# Mutating a minibinder against a Chloroflexota peptidase A2 domain

The target was a peptidase A2 domain-containing protein from Chloroflexota, possibly just one domain of it, and the binder was an 86-residue miniprotein.

Target sequence: MPYPYDAAFVWPFPTLPVIIHQIENEAATSALPGLIDTGADITIIPAAHLQAIDADATYTTSLRSHWGASHPVSVYLVDLEIAGQRLPAIDVVADDQNDDILLGRNVPNKLILLLDGPHARSNVLNRRQANRSRASRG

Starting binder: MKIKIKIGKEEYYVDQKPNSLVLNKLGKKGKSYPVIKIYYNEKKKLYKVIIFKSKEENPLEYKSYSAKTLEEVADIVIEKGIKELQ

Backbone model:
């Protein structure tokens, strides 16, 4: 199912619906918009969402701000459901400086993505859909 | 990344962080993927051992185990984790 870009940005931002699941029980968030950010190494989630499902904190690392200062942040372990596809046991960084979910490369690298810029829609393809797309070019 | 281990013909590396340890398998084409994750849950006062069941990308299945001591963690890795490395 194609998902619309976020038009609140000057250049509309590709997004996908994200549900964050606790790994030990049935606790999960509602569907939240996740910004597709292949420039980020790791997925960043506002701490409130992780706290709401009592996600497991695993370790602490440093996150560099835009001003060059580093601060300690916690890494959490969750399952992420992205556009209906469940990604198990994903490391995410909790951040309280931003309200957006940023889907860093540890998420997009596990998906087959179609970014249809002219129609401002993102889509996650399964293998059958991806194969059909390649065949239609020939 | 820091410590490379060879078991049989397969190469692994250990990625260690405070309170966390990940054993990664070095796959073909330079790709790596986790096979065992271990961390300590400070809130629940328990160690957690995540053992992945799939040797492929997605979808991945895993099982989660809890332990009160590092000795129990080692037992879980030996009894449950090693057969997934094979």
């Amino acid at each position: 199912m194609p998902y619309p870009y976020d038009a609140a940005f000057v250049w509309p931002f590709p997004t996908l619906p994200v549900i964050i699941h606790q790994i030990e029980n049935e606790a999960a968030t509602s569907a939240l918009p996740g910004l597709i950010d292949t420039g980020a190494d790791i997925t960043i989630i506002p701490a409130a969402h992780l706290q709401a499902i009592d996600a497991d904190a695993t370790y602490t690392t440093s996150l560099r701000s835009h001003w060059g200062a580093s601060h300690p942040v916690s890494v959490y372990l969750v399952d992420l459901e992205i556009a209906g596809q469940r990604l198990p046991a994903i490391d995410v960084v909790a951040d309280d400086q931003n309200d957006d979910i940023l889907l860093g490369r540890n998420v997009p690298n596990k998906l087959i993505l179609l970014l249809d810029g002219p129609h401002a829609r993102s889509n996650v393809l399964n293998r059958r859909q991806a194969n059909r797309s390649r065949a239609s070019r020939g | 990344m820091k410590i490379k281990i060879k078991i049989g013909k397969e190469e692994y590396y250990v990625d260690q962080k405070p309170n966390s340890l990940v054993l990664n398998k070095l796959g073909k084409k330079g790709k790596s993927y986790p096979v065992i994750k271990i961390y300590y849950n400070e809130k629940k006062k328990l160690y957690k051992v995540i053992i992945f069941k799939s040797k492929e990308e997605n979808p991945l299945e895993y099982k989660s185990y809890s332990a009160k001591t590092l000795e129990e963690v080692a037992d879980i890795v030996i009894e449950k984790g090693i057969k997934e490395l094979q």

All structures and affinity changes described here came from computational prediction, not from experiments.

The starting binder lay with its strands against the target's strands and loops. Its Tyr39, Ile50, Phe52 and Leu60 covered a largely nonpolar patch formed by target Thr58, Leu77, Pro88 and Ala89, while its Lys17 and Ser20 rested on target Tyr59. Binder Lys37, Lys43 and Lys48 formed salt bridges with target Asp91, Asp54 and Glu24, respectively. Binder Tyr39 and Asn41 hydrogen-bonded to target Asp56, Tyr62 to target Asp79, and Ser64 to target Glu24.

Each design was compared with the parent sequence, meaning the best one up to that point.

## 1. K17W/N41K

K17W/N41K was expected to reduce affinity sharply. The mutations replaced the lysine resting on target Tyr59 and the asparagine bonded to target Asp56. No reliable binding pose emerged, so the damage could not be traced to either.

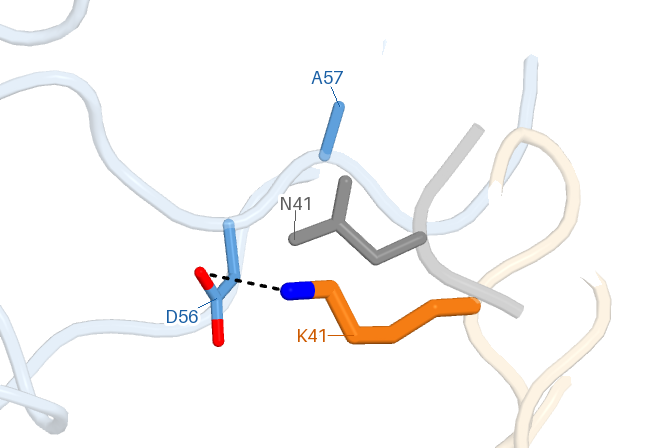
N41K beside target Asp56 and Ala57, with the old side chain in gray, the new one in orange and target residues in blue. Throughout, dashed lines are the polar contacts of just the one model drawn; the text follows the consensus of the predictions, so the two can differ.

## 2. Y40E/L60F

With Y40E/L60F, a large drop in affinity was predicted. Binder Tyr40 had only grazed target Ala57 and Thr58, whereas Leu60 had packed against target Pro88. Added charge or added bulk may have been responsible, but the complex was too uncertain to tell.

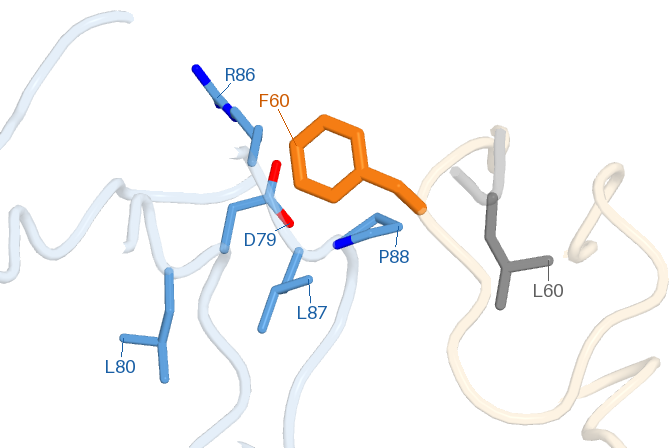
L60F, laid onto the earlier design's pose, near target Asp79, Arg86 and Pro88.

## 3. K48R/L60I

K48R/L60I was expected to enhance affinity. On the binder's fifth strand, Lys48 had paired with target Glu24 alone; arginine packed against Glu24 and bridged both it and Asp56. Its broad guanidinium group plausibly suited these neighboring carboxylates, although the mutations were not tested separately. Binder Ile60 made less contact with target Pro88 than leucine had. This design became the parent sequence.

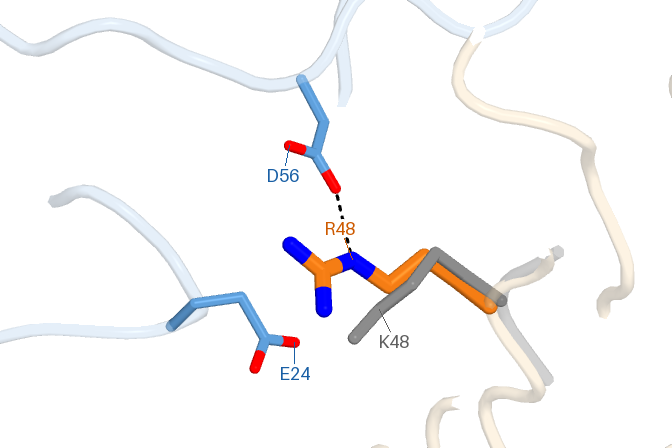
K48R with target Glu24 and Asp56.

## 4. E57V/P59A

Affinity was expected to fall with E57V/P59A. In a binder loop, Val57 gained a backbone hydrogen bond to target Lys110, while Ala59, like the proline before it, only brushed target Pro88. These contacts did not explain the decline.

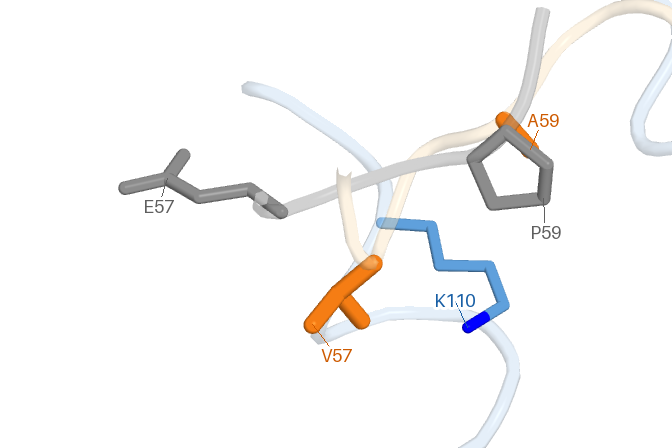
E57V and P59A near target Lys110.

## 5. P59S/S64G

P59S/S64G was also expected to reduce affinity. Neither new residue kept steady contact with the target, and the hydrogen bond from binder Ser64 to target Glu24 disappeared. Binder Lys44 also traded its salt bridges with target Asp54 and Asp56 for one with Glu24. The lost bonds or a more flexible sixth strand could have contributed.

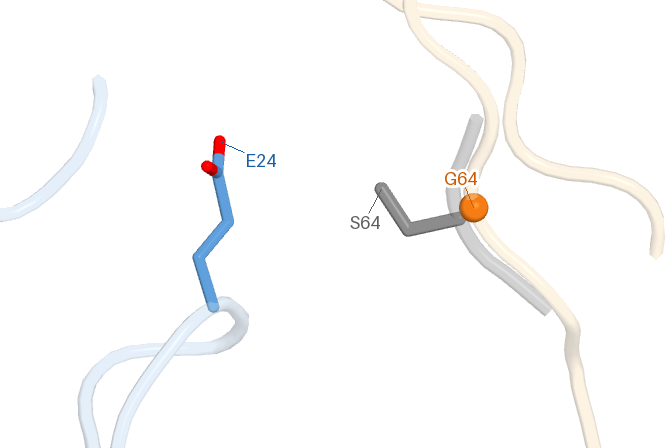
S64G beside target Glu24.

## 6. Y39F/Y62W

For Y39F/Y62W, the prediction was a steep loss of affinity, with no dependable pose. Both mutations removed a binder hydroxyl from a residue hydrogen-bonded to a target carboxylate: Tyr39 to Asp56, and Tyr62 to Asp79. Aromatic character alone was apparently insufficient at one or both positions.

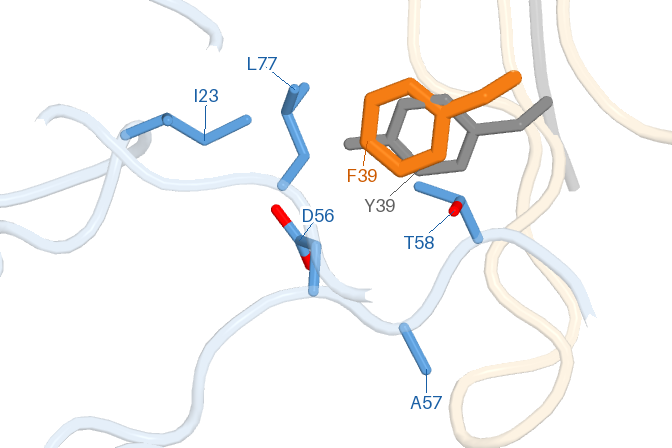
Y39F among target Ile23, Asp56, Thr58 and Leu77.

## 7. R48F/P59V

R48F/P59V was expected to weaken binding greatly, and the binder could not be placed with confidence. Phenylalanine could not replace the salt bridges from Arg48 to target Glu24 and Asp56. That seemed a likelier cause than changing binder Pro59, which had hardly touched the target.

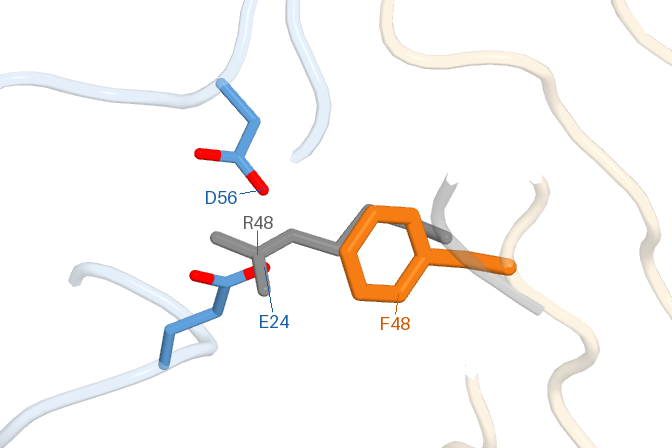
R48F facing target Glu24 and Asp56.

## 8. N19L/R48Y

A severe reduction in affinity was predicted for N19L/R48Y, again without a trustworthy complex. Binder Asn19 had only skimmed target Thr58. Both designs with an aromatic residue at binder position 48 had now fared badly, suggesting a need for positive charge there, though each carried a second mutation.

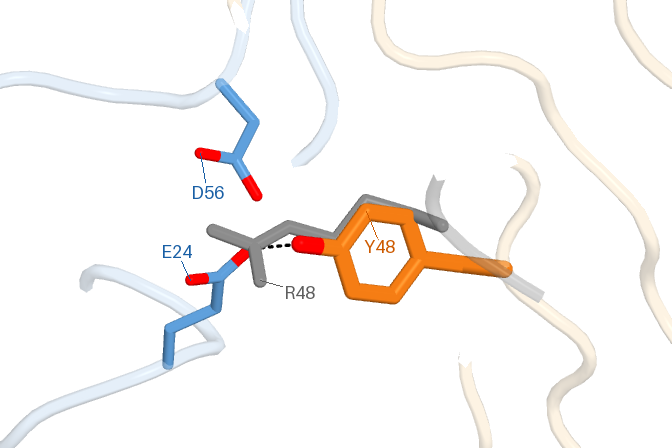
R48Y facing target Glu24 and Asp56.

## 9. K44V/I50F

K44V/I50F was expected to reduce affinity substantially. Valine removed the binder loop charge that had paired with target Asp54 and Asp56, and phenylalanine enlarged a side chain that had packed on target Leu77. Lost attraction and crowding were both plausible, but no convincing pose was available to distinguish them.

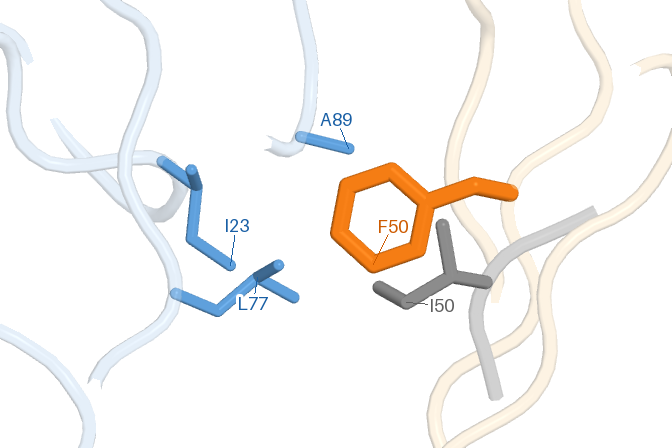
I50F near target Ile23, Leu77 and Ala89.

## 10. S20F/Y62R

S20F/Y62R was expected to enhance affinity greatly. On the binder's third strand, Phe20 covered target Thr58 as well as Tyr59, where serine had reached only Tyr59. Binder Arg62 replaced tyrosine's hydrogen bond to target Asp79 with a salt bridge, bonded to the backbone of Ile23, and still packed on Ile23 and Pro88.

Broader packing and better charge pairing may both have helped, despite the like charge of nearby target Arg86. Both mutations were carried into the parent sequence.

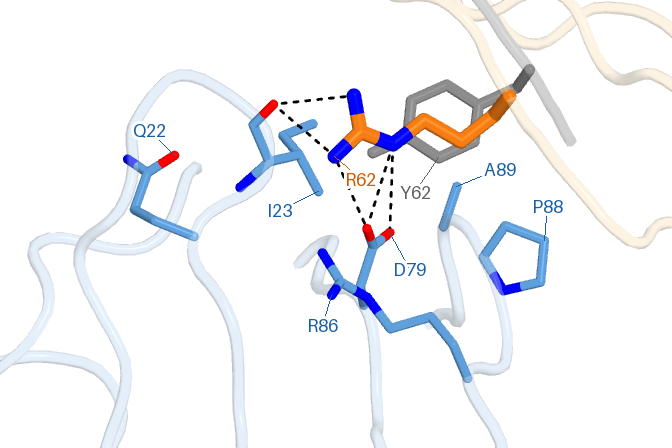
Y62R with target Ile23, Asp79, Arg86 and Pro88.

## 11. F20Q/F52Y

F20Q/F52Y was expected to leave affinity essentially unchanged. Binder Gln20 kept contact with target Tyr59 but gave up Thr58. Binder Tyr52 retained the packing on target Pro88 and Ala89 and hydrogen-bonded to the Ala89 backbone, while binder Lys37 lost its bond to that backbone. Gains and losses may have canceled, and the parent sequence was retained.

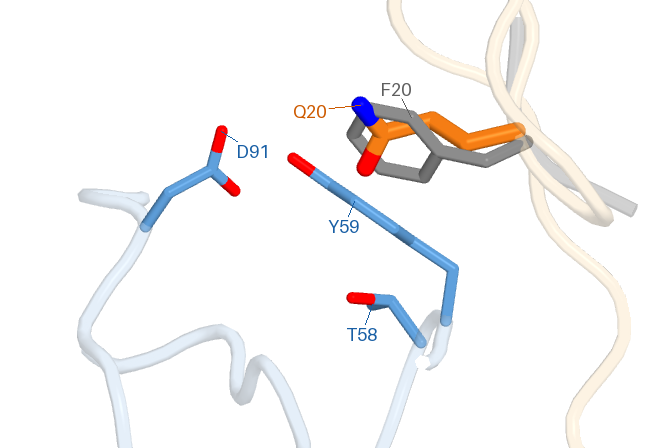
F20Q near target Thr58, Tyr59 and Asp91.

## 12. F52I/P59L

Lower affinity was predicted for F52I/P59L. Binder Phe52 had spanned target Pro88 and Ala89, but the smaller isoleucine reached only Ala89. Binder Leu59 packed on Pro88 more than proline had, apparently without making up for the missing ring.

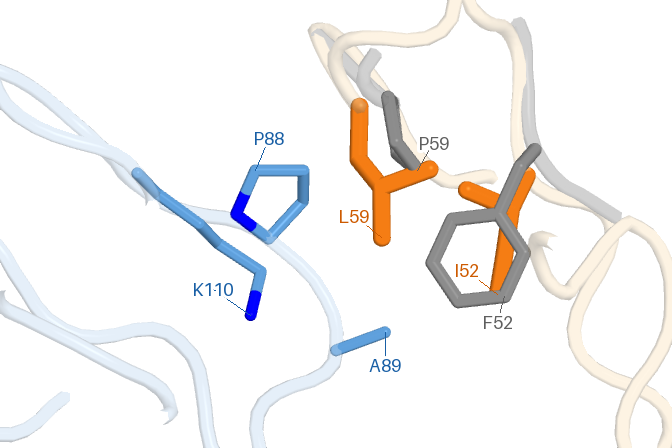
F52I and P59L near target Pro88, Ala89 and Lys110.

## 13. F20E/S64K

F20E/S64K was expected to reduce affinity markedly. Binder Glu20 lost the packing on target Thr58 and brought a negative charge close to Asp91, probably causing repulsion. Binder Lys64 lay against target Glu24 without keeping serine's hydrogen bond or forming a salt bridge. Opposite charges in contact did not guarantee an ion pair.

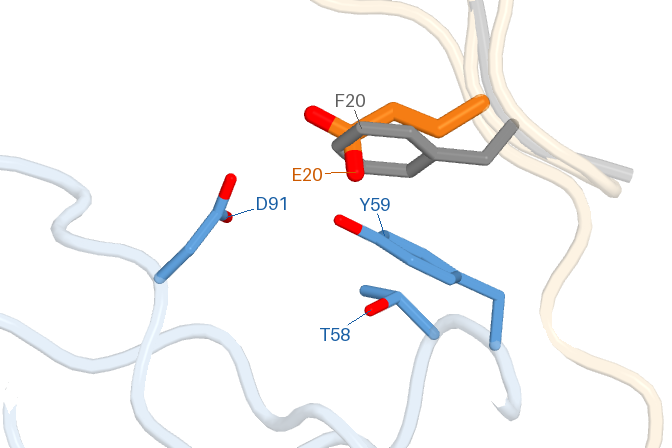
F20E near target Thr58, Tyr59 and Asp91.

## 14. F52I/R62M

With F52I/R62M, affinity was expected to decline. Binder Ile52 again lost contact with target Pro88. Binder Met62 packed on target Ile23, Pro88 and Ala89 but could make neither the Asp79 salt bridge nor the bond to the Ile23 backbone. Since the other design containing F52I had also declined, methionine's share of the loss was unclear.

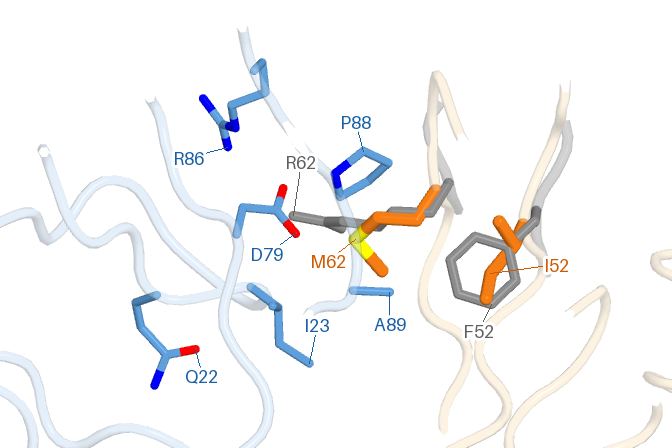
R62M and F52I around target Ile23, Asp79, Pro88 and Ala89.

## 15. K44N/P59V

K44N/P59V was expected to cause a large loss of affinity. Binder Lys44 had by now been only just touching target Asp54, and asparagine made no steady contact. Binder Val59 packed on target Pro88, while Phe52 lost that contact. Such modest shifts did not readily account for so large an effect.

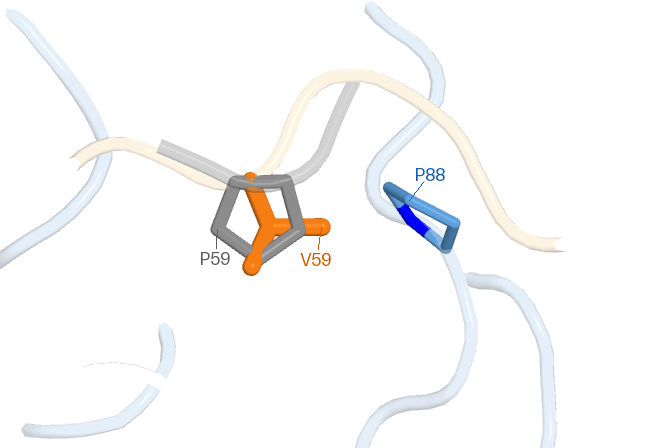
P59V beside target Pro88.

## 16. Y39M/E61L

Y39M/E61L was predicted to lower affinity drastically and yielded no credible pose. Binder Glu61 had been marginal, just reaching target Pro88. Binder Tyr39 had both bonded to target Asp56 and packed on Thr58 and Leu77, so losing its ring and hydroxyl was the more likely cause.

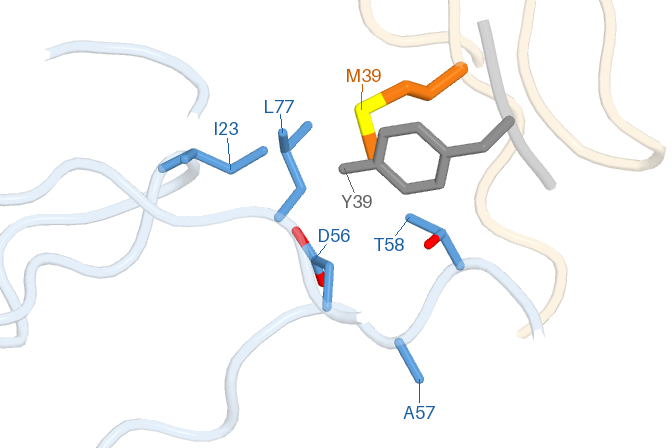
Y39M among target Ile23, Asp56, Thr58 and Leu77.

## 17. P18E/F20Y

P18E/F20Y was expected to enhance affinity. In a binder loop, Pro18 had scarcely reached target Tyr59; glutamate packed against it and hydrogen-bonded to the side chain and backbone of target Thr60. Binder Tyr20 preserved the ring's packing on target Thr58 and Tyr59 and added a hydrogen bond to Asp91. Either mutation could have supplied the gain, and both were kept.

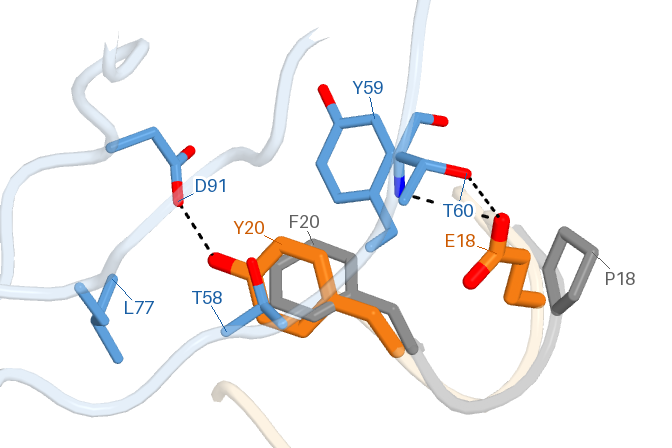
F20Y and P18E with target Thr58, Tyr59, Thr60 and Asp91.

## The final design and what the target favors

Design 17 was the best overall, with a confidently modelled interface and much higher predicted affinity than the start. It carried P18E/S20Y/K48R/L60I/Y62R.

Final binder: MKIKIKIGKEEYYVDQKENYLVLNKLGKKGKSYPVIKIYYNEKKKLYRVIIFKSKEENPIERKSYSAKTLEEVADIVIEKGIKELQ

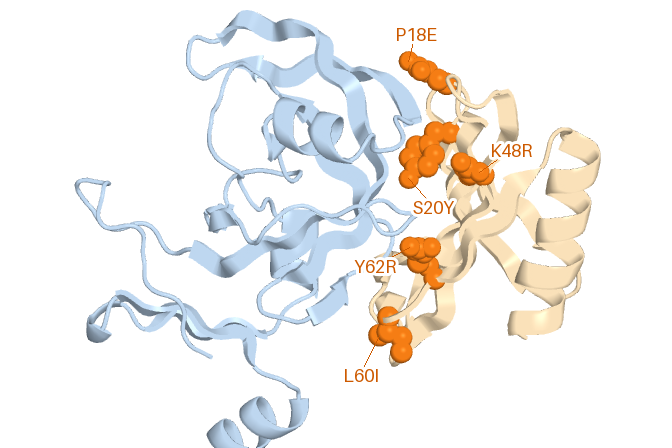
The whole final complex, with the target in pale blue, the binder in pale orange and the side chains that differ from the start as orange spheres.

Because mutations came in pairs, preferences at single positions remained inferences. The predictions favored a binder that covered the target's nonpolar patch and answered the surrounding carboxylates with positive charges or hydrogen-bond donors.

For charge pairing, they favored arginine at binder position 48, between target Glu24 and Asp56, and at 62, against Asp79. Binder Lys37 and Lys43 kept their salt bridges to target Asp91 and Asp54, while Asn41 and Ser64 donated hydrogen bonds to Asp56 and Glu24.

For packing, they favored tyrosine at binder positions 20 and 39, where the rings covered target Thr58 with Tyr59 or Leu77 and the hydroxyls reached Asp91 and Asp56. An aromatic ring at binder position 52 suited target Pro88 and Ala89, with Ile50 alongside against target Ile23. Glutamate fitted at binder position 18, where it met target Thr60.

The predictions argued against an acid at binder position 20, an aromatic residue at 48, a smaller side chain at 52, and replacing Tyr39 or Ser64. Every design that replaced binder Pro59 also lost predicted affinity, so even this lightly contacting residue seemed best left alone.